# Fitting a helical minibinder to acyl carrier protein

A loop tyrosine marks one end of this site on bacterial acyl carrier protein, the carrier of growing chains in fatty acid synthesis. From there, a strip of hydrophobic side chains runs between acidic residues. A script chose mutations in a 63-residue binder, applying each set to the best design so far. All structures and changes in binding described here were computed, and none was measured.

Target: MTDTSKDALQATVISVLNDTVADWDLDLEEPIGAETTLIEDLAFESIDIVQFSVALEQALGRKDLPFEKLFIQDGNYVDDVSVNEITEFLSTEMAAA

Starting binder: SIIVLFKIMIRIKRLLLELIDEGKDDEEIIEEILEEFEDELSSEMIKEITEEMIRRYRRRHRR

Backbone model:
Amino acid sequence: MTDTSKDALQATVISVLNDTVADWDLDLEEPIGAETTLIEDLAFESIDIVQFSVALEQALGRKDLPFEKLFIQDGNYVDDVSVNEITEFLSTEMAAA
Amino acid sequence: SIIVLFKIMIRIKRLLLELIDEGKDDEEIIEEILEEFEDELSSEMIKEITEEMIRRYRRRHRR
Repeated sequence: MTDTSKDALQATVISVLNDTVADWDLDLEEPIGAETTLIEDLAFESIDIVQFSVALEQALGRKDLPFEKLFIQDGNYVDDVSVNEITEFLSTEMAAA
Repeated sequence: SIIVLFKIMIRIKRLLLELIDEGKDDEEIIEEILEEFEDELSSEMIKEITEEMIRRYRRRHRR
């Protein structure tokens, strides 16, 4: 079921991130959680952001989420994004539907 | 612009996944994506992006 509570959205984000990085050979000290960041903690590159965005929309069953609002500010990629920030973005954008 | 490129890359990834689900091989995927996006990016950029996406997909799904 597509539960859009923040707790359910965060769990979905973490699940997709775990799947995304499963073969990346990361040396994480802690499991992925709300404060984990994509660039600093997970070593995301720009193409990873694109692929993660598509994987996330597939997991949520939603097309056309405006991921550019999350990742791009003033014509540049943001410095980093946390799981919590992704969750808040999803909560906001899915409620606006 | 970075927003335009980002949106094109999202659309490339969506089509790539559809073509994989249809059973297309890598060469067929590259050819179809080149045709679809030829008016939006140079052929060199499309091919580079598509090949990298395929490589990452195959690495994750290798048996």

The binder's first helix initially laid I2, I3, F6, M9 and I10 along the strip, while its third helix sat over target I47 and the nearby acids.

## Step 1: I10S + M53T

I10S + M53T was predicted to weaken binding greatly. Binder I10 had rested on target V50 and V54, and binder M53 on target I47. Small polar replacements probably covered these poorly, though the model could not place the variant reliably.

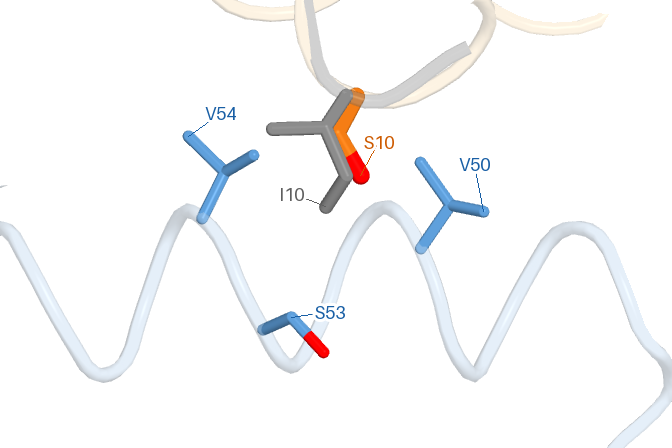
I10S laid onto the earlier pose near target V50 and V54, with the old side chain gray, the new orange and target residues blue. Each close-up shows one of several predicted models, with close polar atoms joined by dashes; the discussion ignores those that don't recur across predictions.

## Step 2: I2H + I3W

With I2H + I3W, predicted binding was sharply reduced. Both isoleucines had packed against target I72, whereas the rings only skimmed that loop, perhaps too bulky to settle in. Binder K7 also lost its salt bridge to target E68.

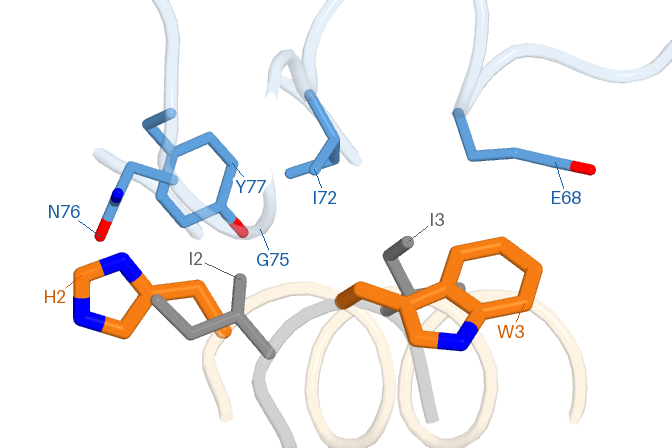
I2H + I3W beside target E68, I72, G75 and Y77.

## Step 3: I3V + K7R

I3V + K7R left predicted binding essentially unchanged and was not kept. Valine still met target E68 and I72, and arginine preserved the salt bridge to E68.

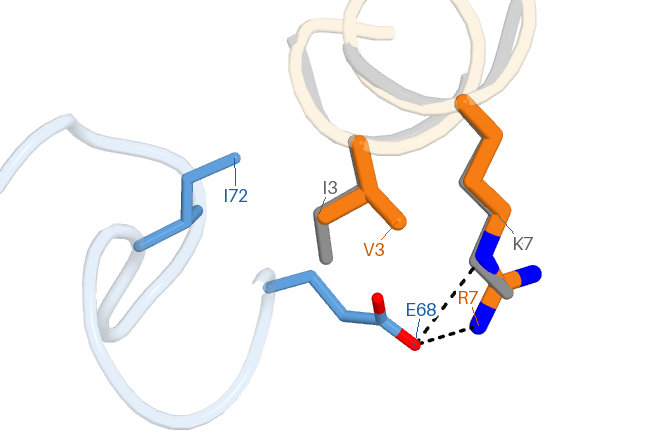
I3V + K7R with target E68 and I72.

## Step 4: I10V + M53L + R60Q

The model judged I10V + M53L + R60Q much less likely to bind. The original residues had contacted target V50, V54, I47 and the D19 backbone. Without a dependable pose, contacts cannot explain why such modest changes cost so much.

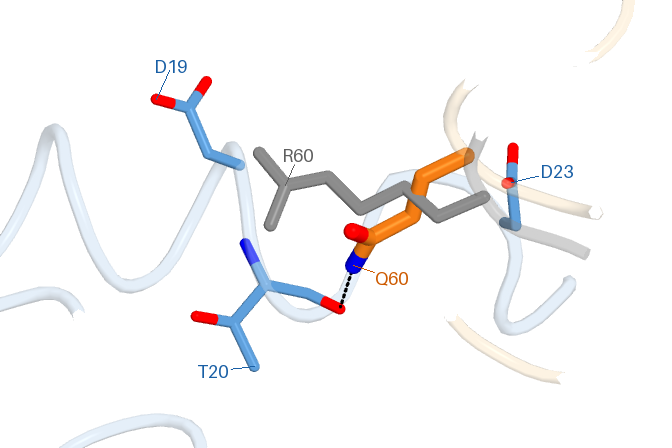
R60Q near target D19, T20 and D23.

## Step 5: F6Q + K13L + I49V

F6Q + K13L + I49V was computed to be highly unfavorable, leaving the docking uncertain. Binder F6 had nestled among target V50, F67, E68, I72 and Y77, and binder K13 had hydrogen-bonded to target Q51. Either loss plausibly mattered more than trimming the binder's peripheral I49.

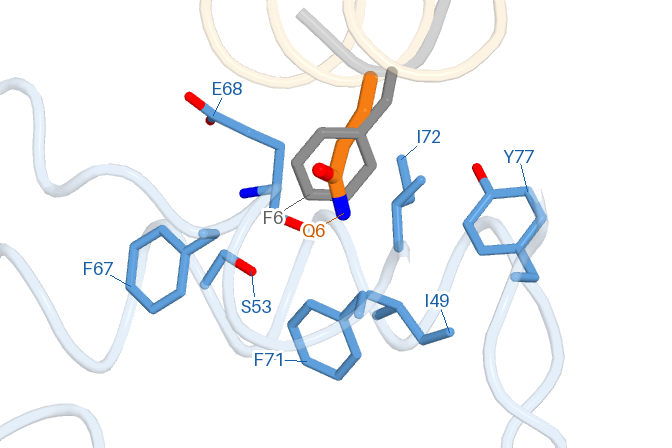
F6Q among target F67, E68, I72 and Y77.

## Step 6: R59K + R60Q

R59K + R60Q was predicted to strengthen binding greatly and became the best design so far. Late in the third helix, K59 packed against target D23, which arginine had only grazed. Binder Q60 gave up the hydrogen bond to the target's D19 backbone. These contacts hardly explain so large a gain.

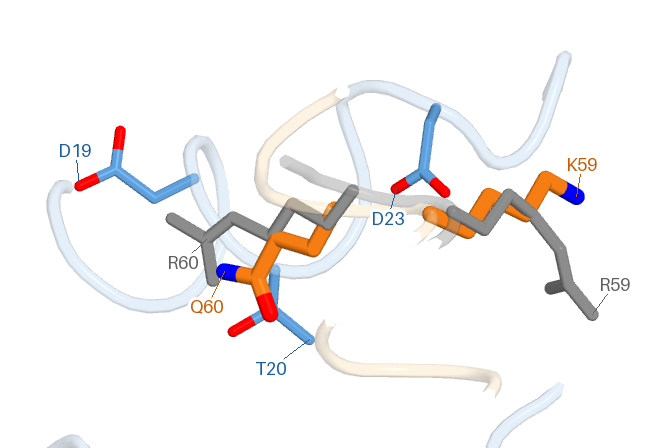
R59K + R60Q alongside target D19, T20 and D23.

## Step 7: I3L + I49Y + R56E

Predicted binding fell steeply with I3L + I49Y + R56E. Binder R56 had formed salt bridges with target E45 and D48; glutamate lost both and was presumably repelled. Binder L3 kept the old contacts, while Y49 found no lasting partner.

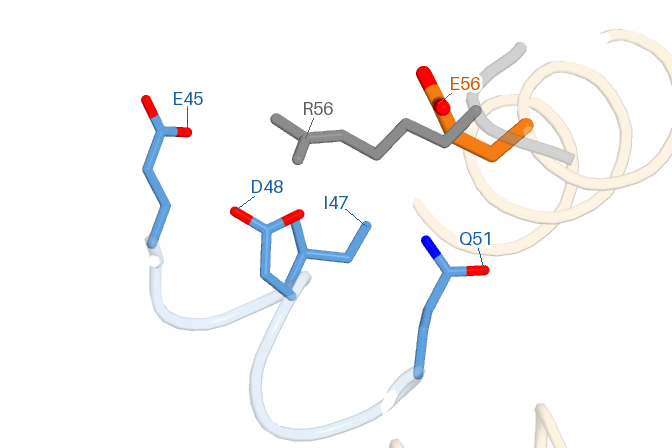
R56E facing target E45, I47 and D48.

## Step 8: I10G + R14Y + R56E

I10G + R14Y + R56E was far less likely to bind, by the model, and gave no trustworthy pose. Besides reversing the charge at 56, it removed the side chain covering target V50 and V54 and the arginine paired with target E57.

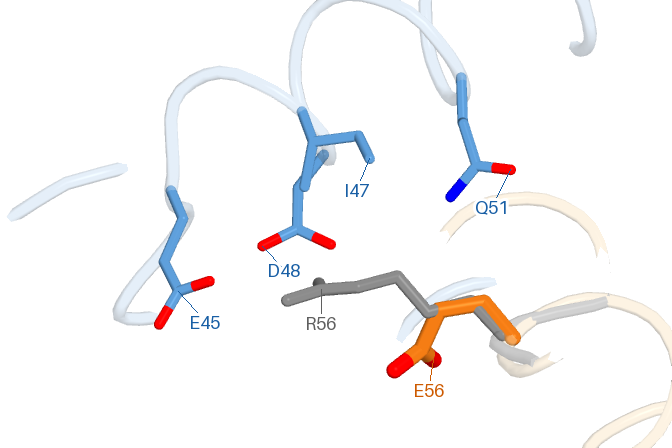
R56E laid onto the earlier pose, near target E45 and D48.

## Step 9: I10K + R56K + Q60A

I10K + R56K + Q60A also greatly reduced predicted binding, with no clear bound arrangement. Binder position 56 stayed positive and Q60 had made little contact, so suspicion falls on placing a charge against target V50 and V54.

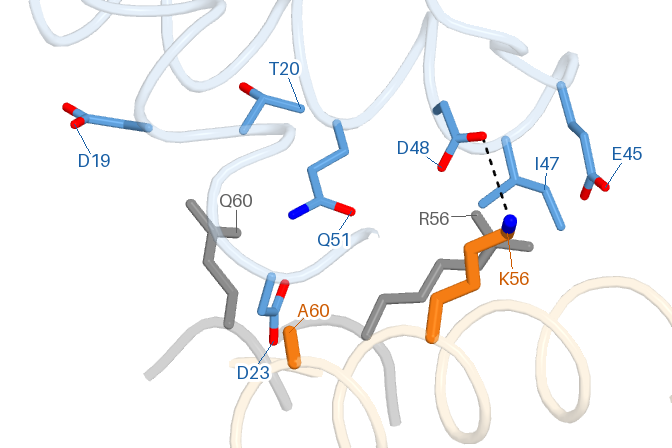
R56K + Q60A with target D19, D23, E45 and D48.

## Step 10: I3V + K13Y + R56K

I3V + K13Y + R56K improved predicted binding, and all three were carried forward. Binder V3 kept its predecessor's contacts, and Y13 lay against target Q51 and V54 without lysine's hydrogen bond. Binder K56 retained both salt bridges and added packing with target D48 and Q51, while binder R14 reached target D64. No single mutation can be credited.

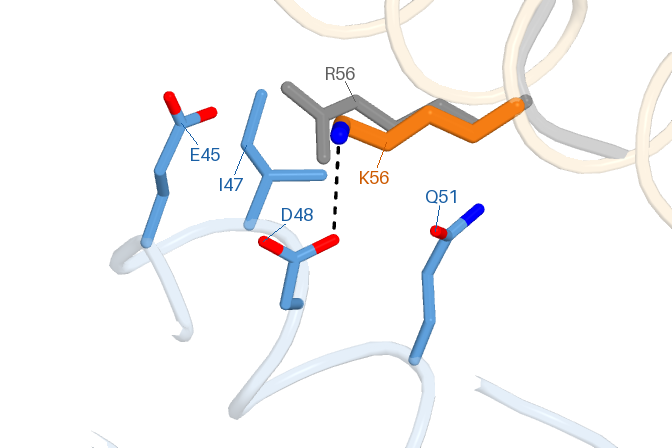
R56K among target E45, I47, D48 and Q51.

## Step 11: F6Y + R14L + K56G

The computed effect of F6Y + R14L + K56G was strongly unfavorable. Binder Y6 gained a hydrogen bond to target S53 but left F67 and Y77. The other mutations erased salt bridges to target E57, D64, E45 and D48, probably costly on so acidic a surface.

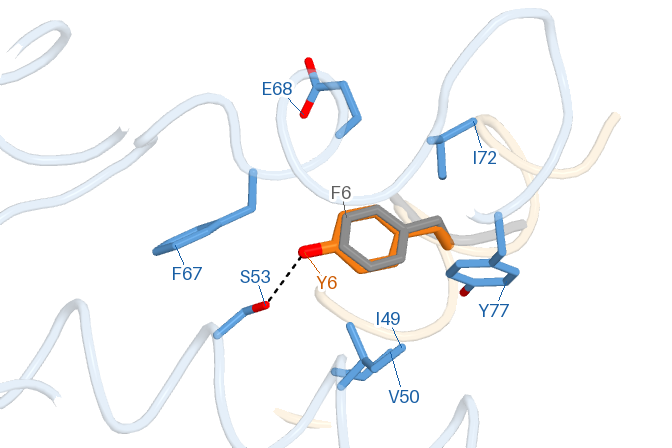
F6Y amid target V50, S53, F67 and Y77.

## Step 12: I2N + I10V + D26N

I2N + I10V + D26N made little difference to predicted binding and was set aside. Binder N2 stayed against target I72 and Y77 and hydrogen-bonded to the G75 backbone, possibly offsetting valine's looser fit on target V50 and V54. Binder position 26 lay outside the interface.

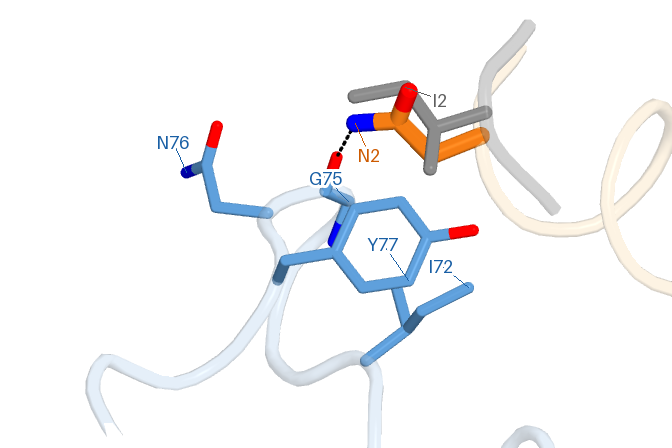
I2N beside target I72, G75 and Y77.

## Step 13: I10K + Y13L

I10K + Y13L was predicted to weaken binding. Binder K10 left target V50 for a salt bridge with E57 and a hydrogen bond to the L65 backbone. Binder L13 still covered target Q51 and V54 and added V50. The new polar contacts apparently did not make up for replacing the isoleucine and the ring.

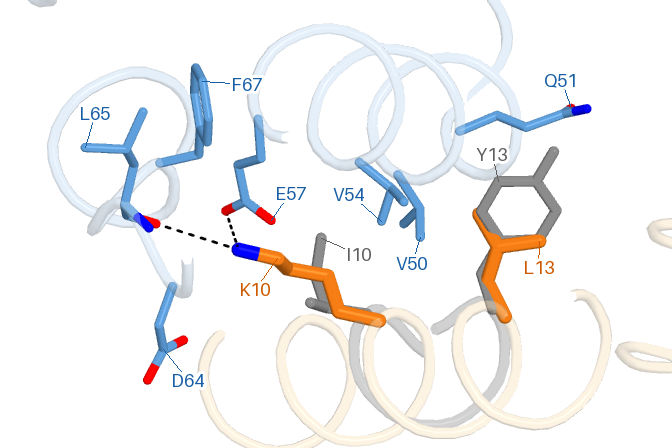
I10K + Y13L around target V50, Q51, V54 and E57.

## Step 14: F6L + K7V + Q60N

F6L + K7V + Q60N made binding much less likely in the model. Binder L6 met target S46 instead of the hydrophobic pocket, suggesting a shifted helix, and V7 could not pair with the charge of target E68. Binder N60 lacked the hydrogen bond that Q60 had by then formed with the target's D19 backbone.

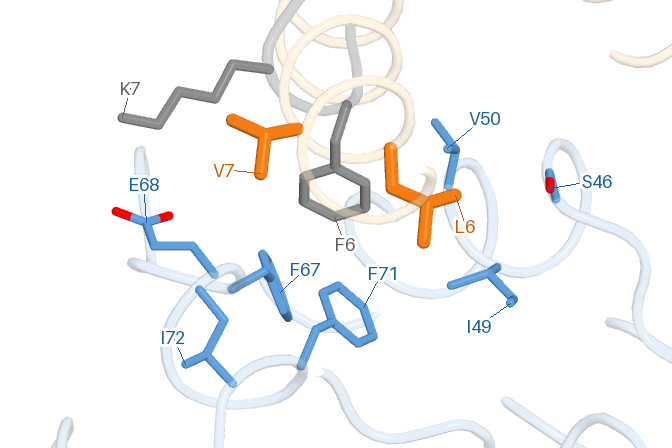
F6L + K7V near target S46, F67, E68 and I72.

## Step 15: I2F + K59M

Predicted binding stayed about level with I2F + K59M, which was not adopted. Binder F2 held target G75 and Y77 but lost I72, and M59 only brushed target D23. Both edges seemed fairly tolerant.

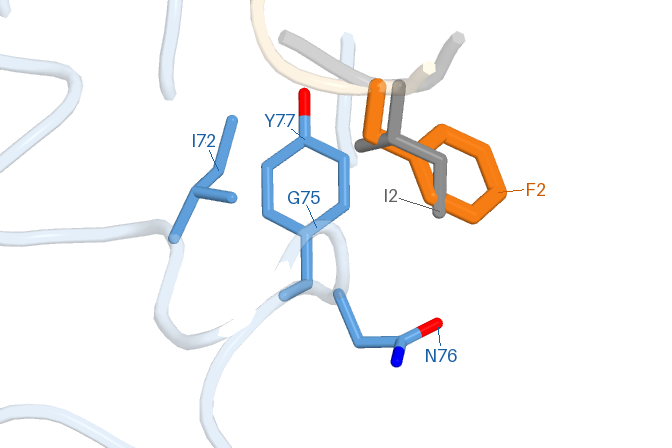
I2F next to target I72, G75 and Y77.

## Step 16: I2R + K7Q + L17H

I2R + K7Q + L17H was computed to be very unfavorable. Binder R2 abandoned target I72, G75 and Y77 for N76, and Q7 replaced the salt bridge to target E68 with a hydrogen bond. Binder position 17 stayed marginal, so the first two changes seem likelier causes.

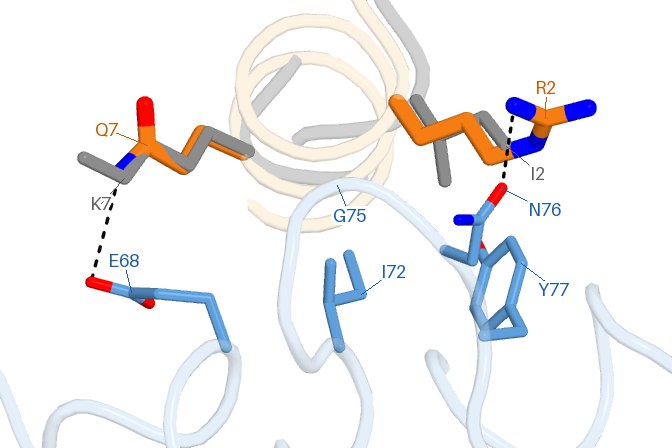
I2R + K7Q with target E68, I72, N76 and Y77.

## Step 17: V3D + R14M + Q60N

V3D + R14M + Q60N reduced predicted binding. Binder D3 lost contact with the like-charged target E68, and M14 forfeited salt bridges to target E57 and D64. Position 60 moved its hydrogen bond from target D19 to W24. A more negative binder face probably suited this target poorly.

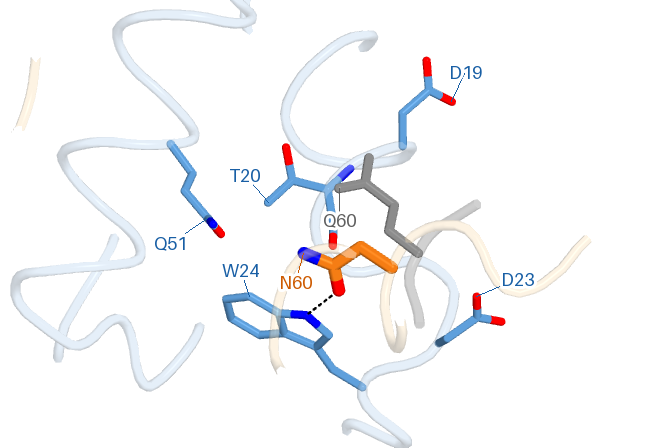
Q60N near target D19, D23 and W24.

## Step 18: R14Y + R62G + R63Q

R14Y + R62G + R63Q was predicted to strengthen binding and was kept. Binder Y14 gave up arginine's salt bridges but packed against target V54 and K63 and hydrogen-bonded to E57. Binder K59 gained a salt bridge and a backbone hydrogen bond with target D23. The binder's last two residues made no stable contact before or after, though an indirect contribution remains possible.

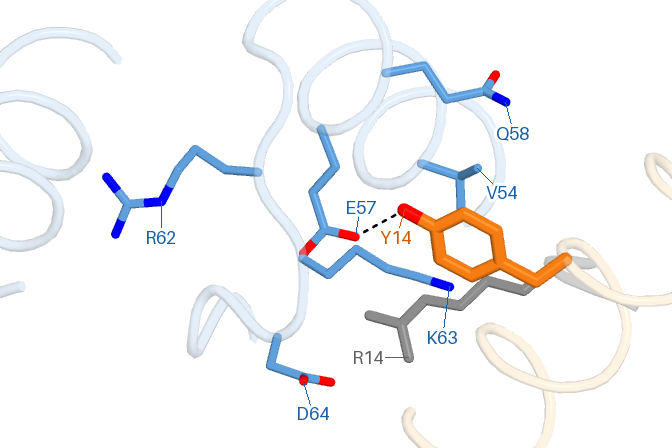
R14Y among target V54, E57, K63 and D64.

## What this target wants

The best design overall came from step 18 and carried I3V + K13Y + R14Y + R56K + R59K + R60Q + R62G + R63Q. Its interface was modelled with confidence, and predicted binding was greatly improved over the start.

Final binder: SIVVLFKIMIRIYYLLLELIDEGKDDEEIIEEILEEFEDELSSEMIKEITEEMIRKYRKQHGQ

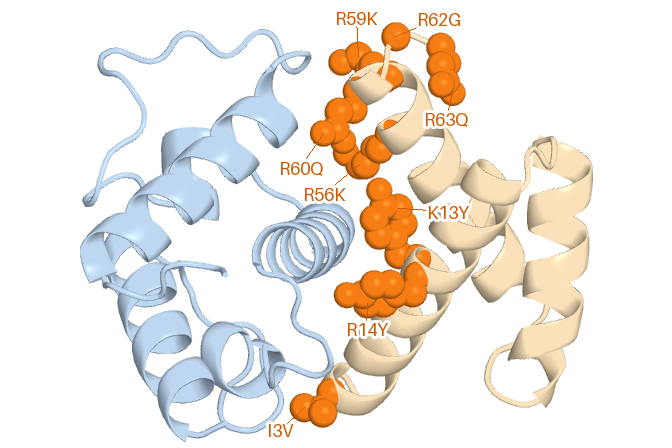
The final complex, with the target pale blue, the binder pale orange and side chains that differ from the start as orange spheres.

Because mutations always came in groups, preferences at single positions are inferences. On the binder's first helix, the predictions favor phenylalanine at 6, in the pocket around target F67, I72 and Y77, and a branched hydrophobic residue at 10, preferably isoleucine, over target V50 and V54. They also favor valine or isoleucine at 3, a positive charge at 7 for target E68, and tyrosines at 13 and 14 around target V54. Position 2 can vary if it stays packed against target Y77.

On the third helix, they favor lysine or arginine at 56 for target E45 and D48, with K59 and Q60 reaching target D23 and D19. They argue against replacing binder F6, putting tiny or charged residues at 10, making 14 purely hydrophobic, and removing or reversing the charge at 56.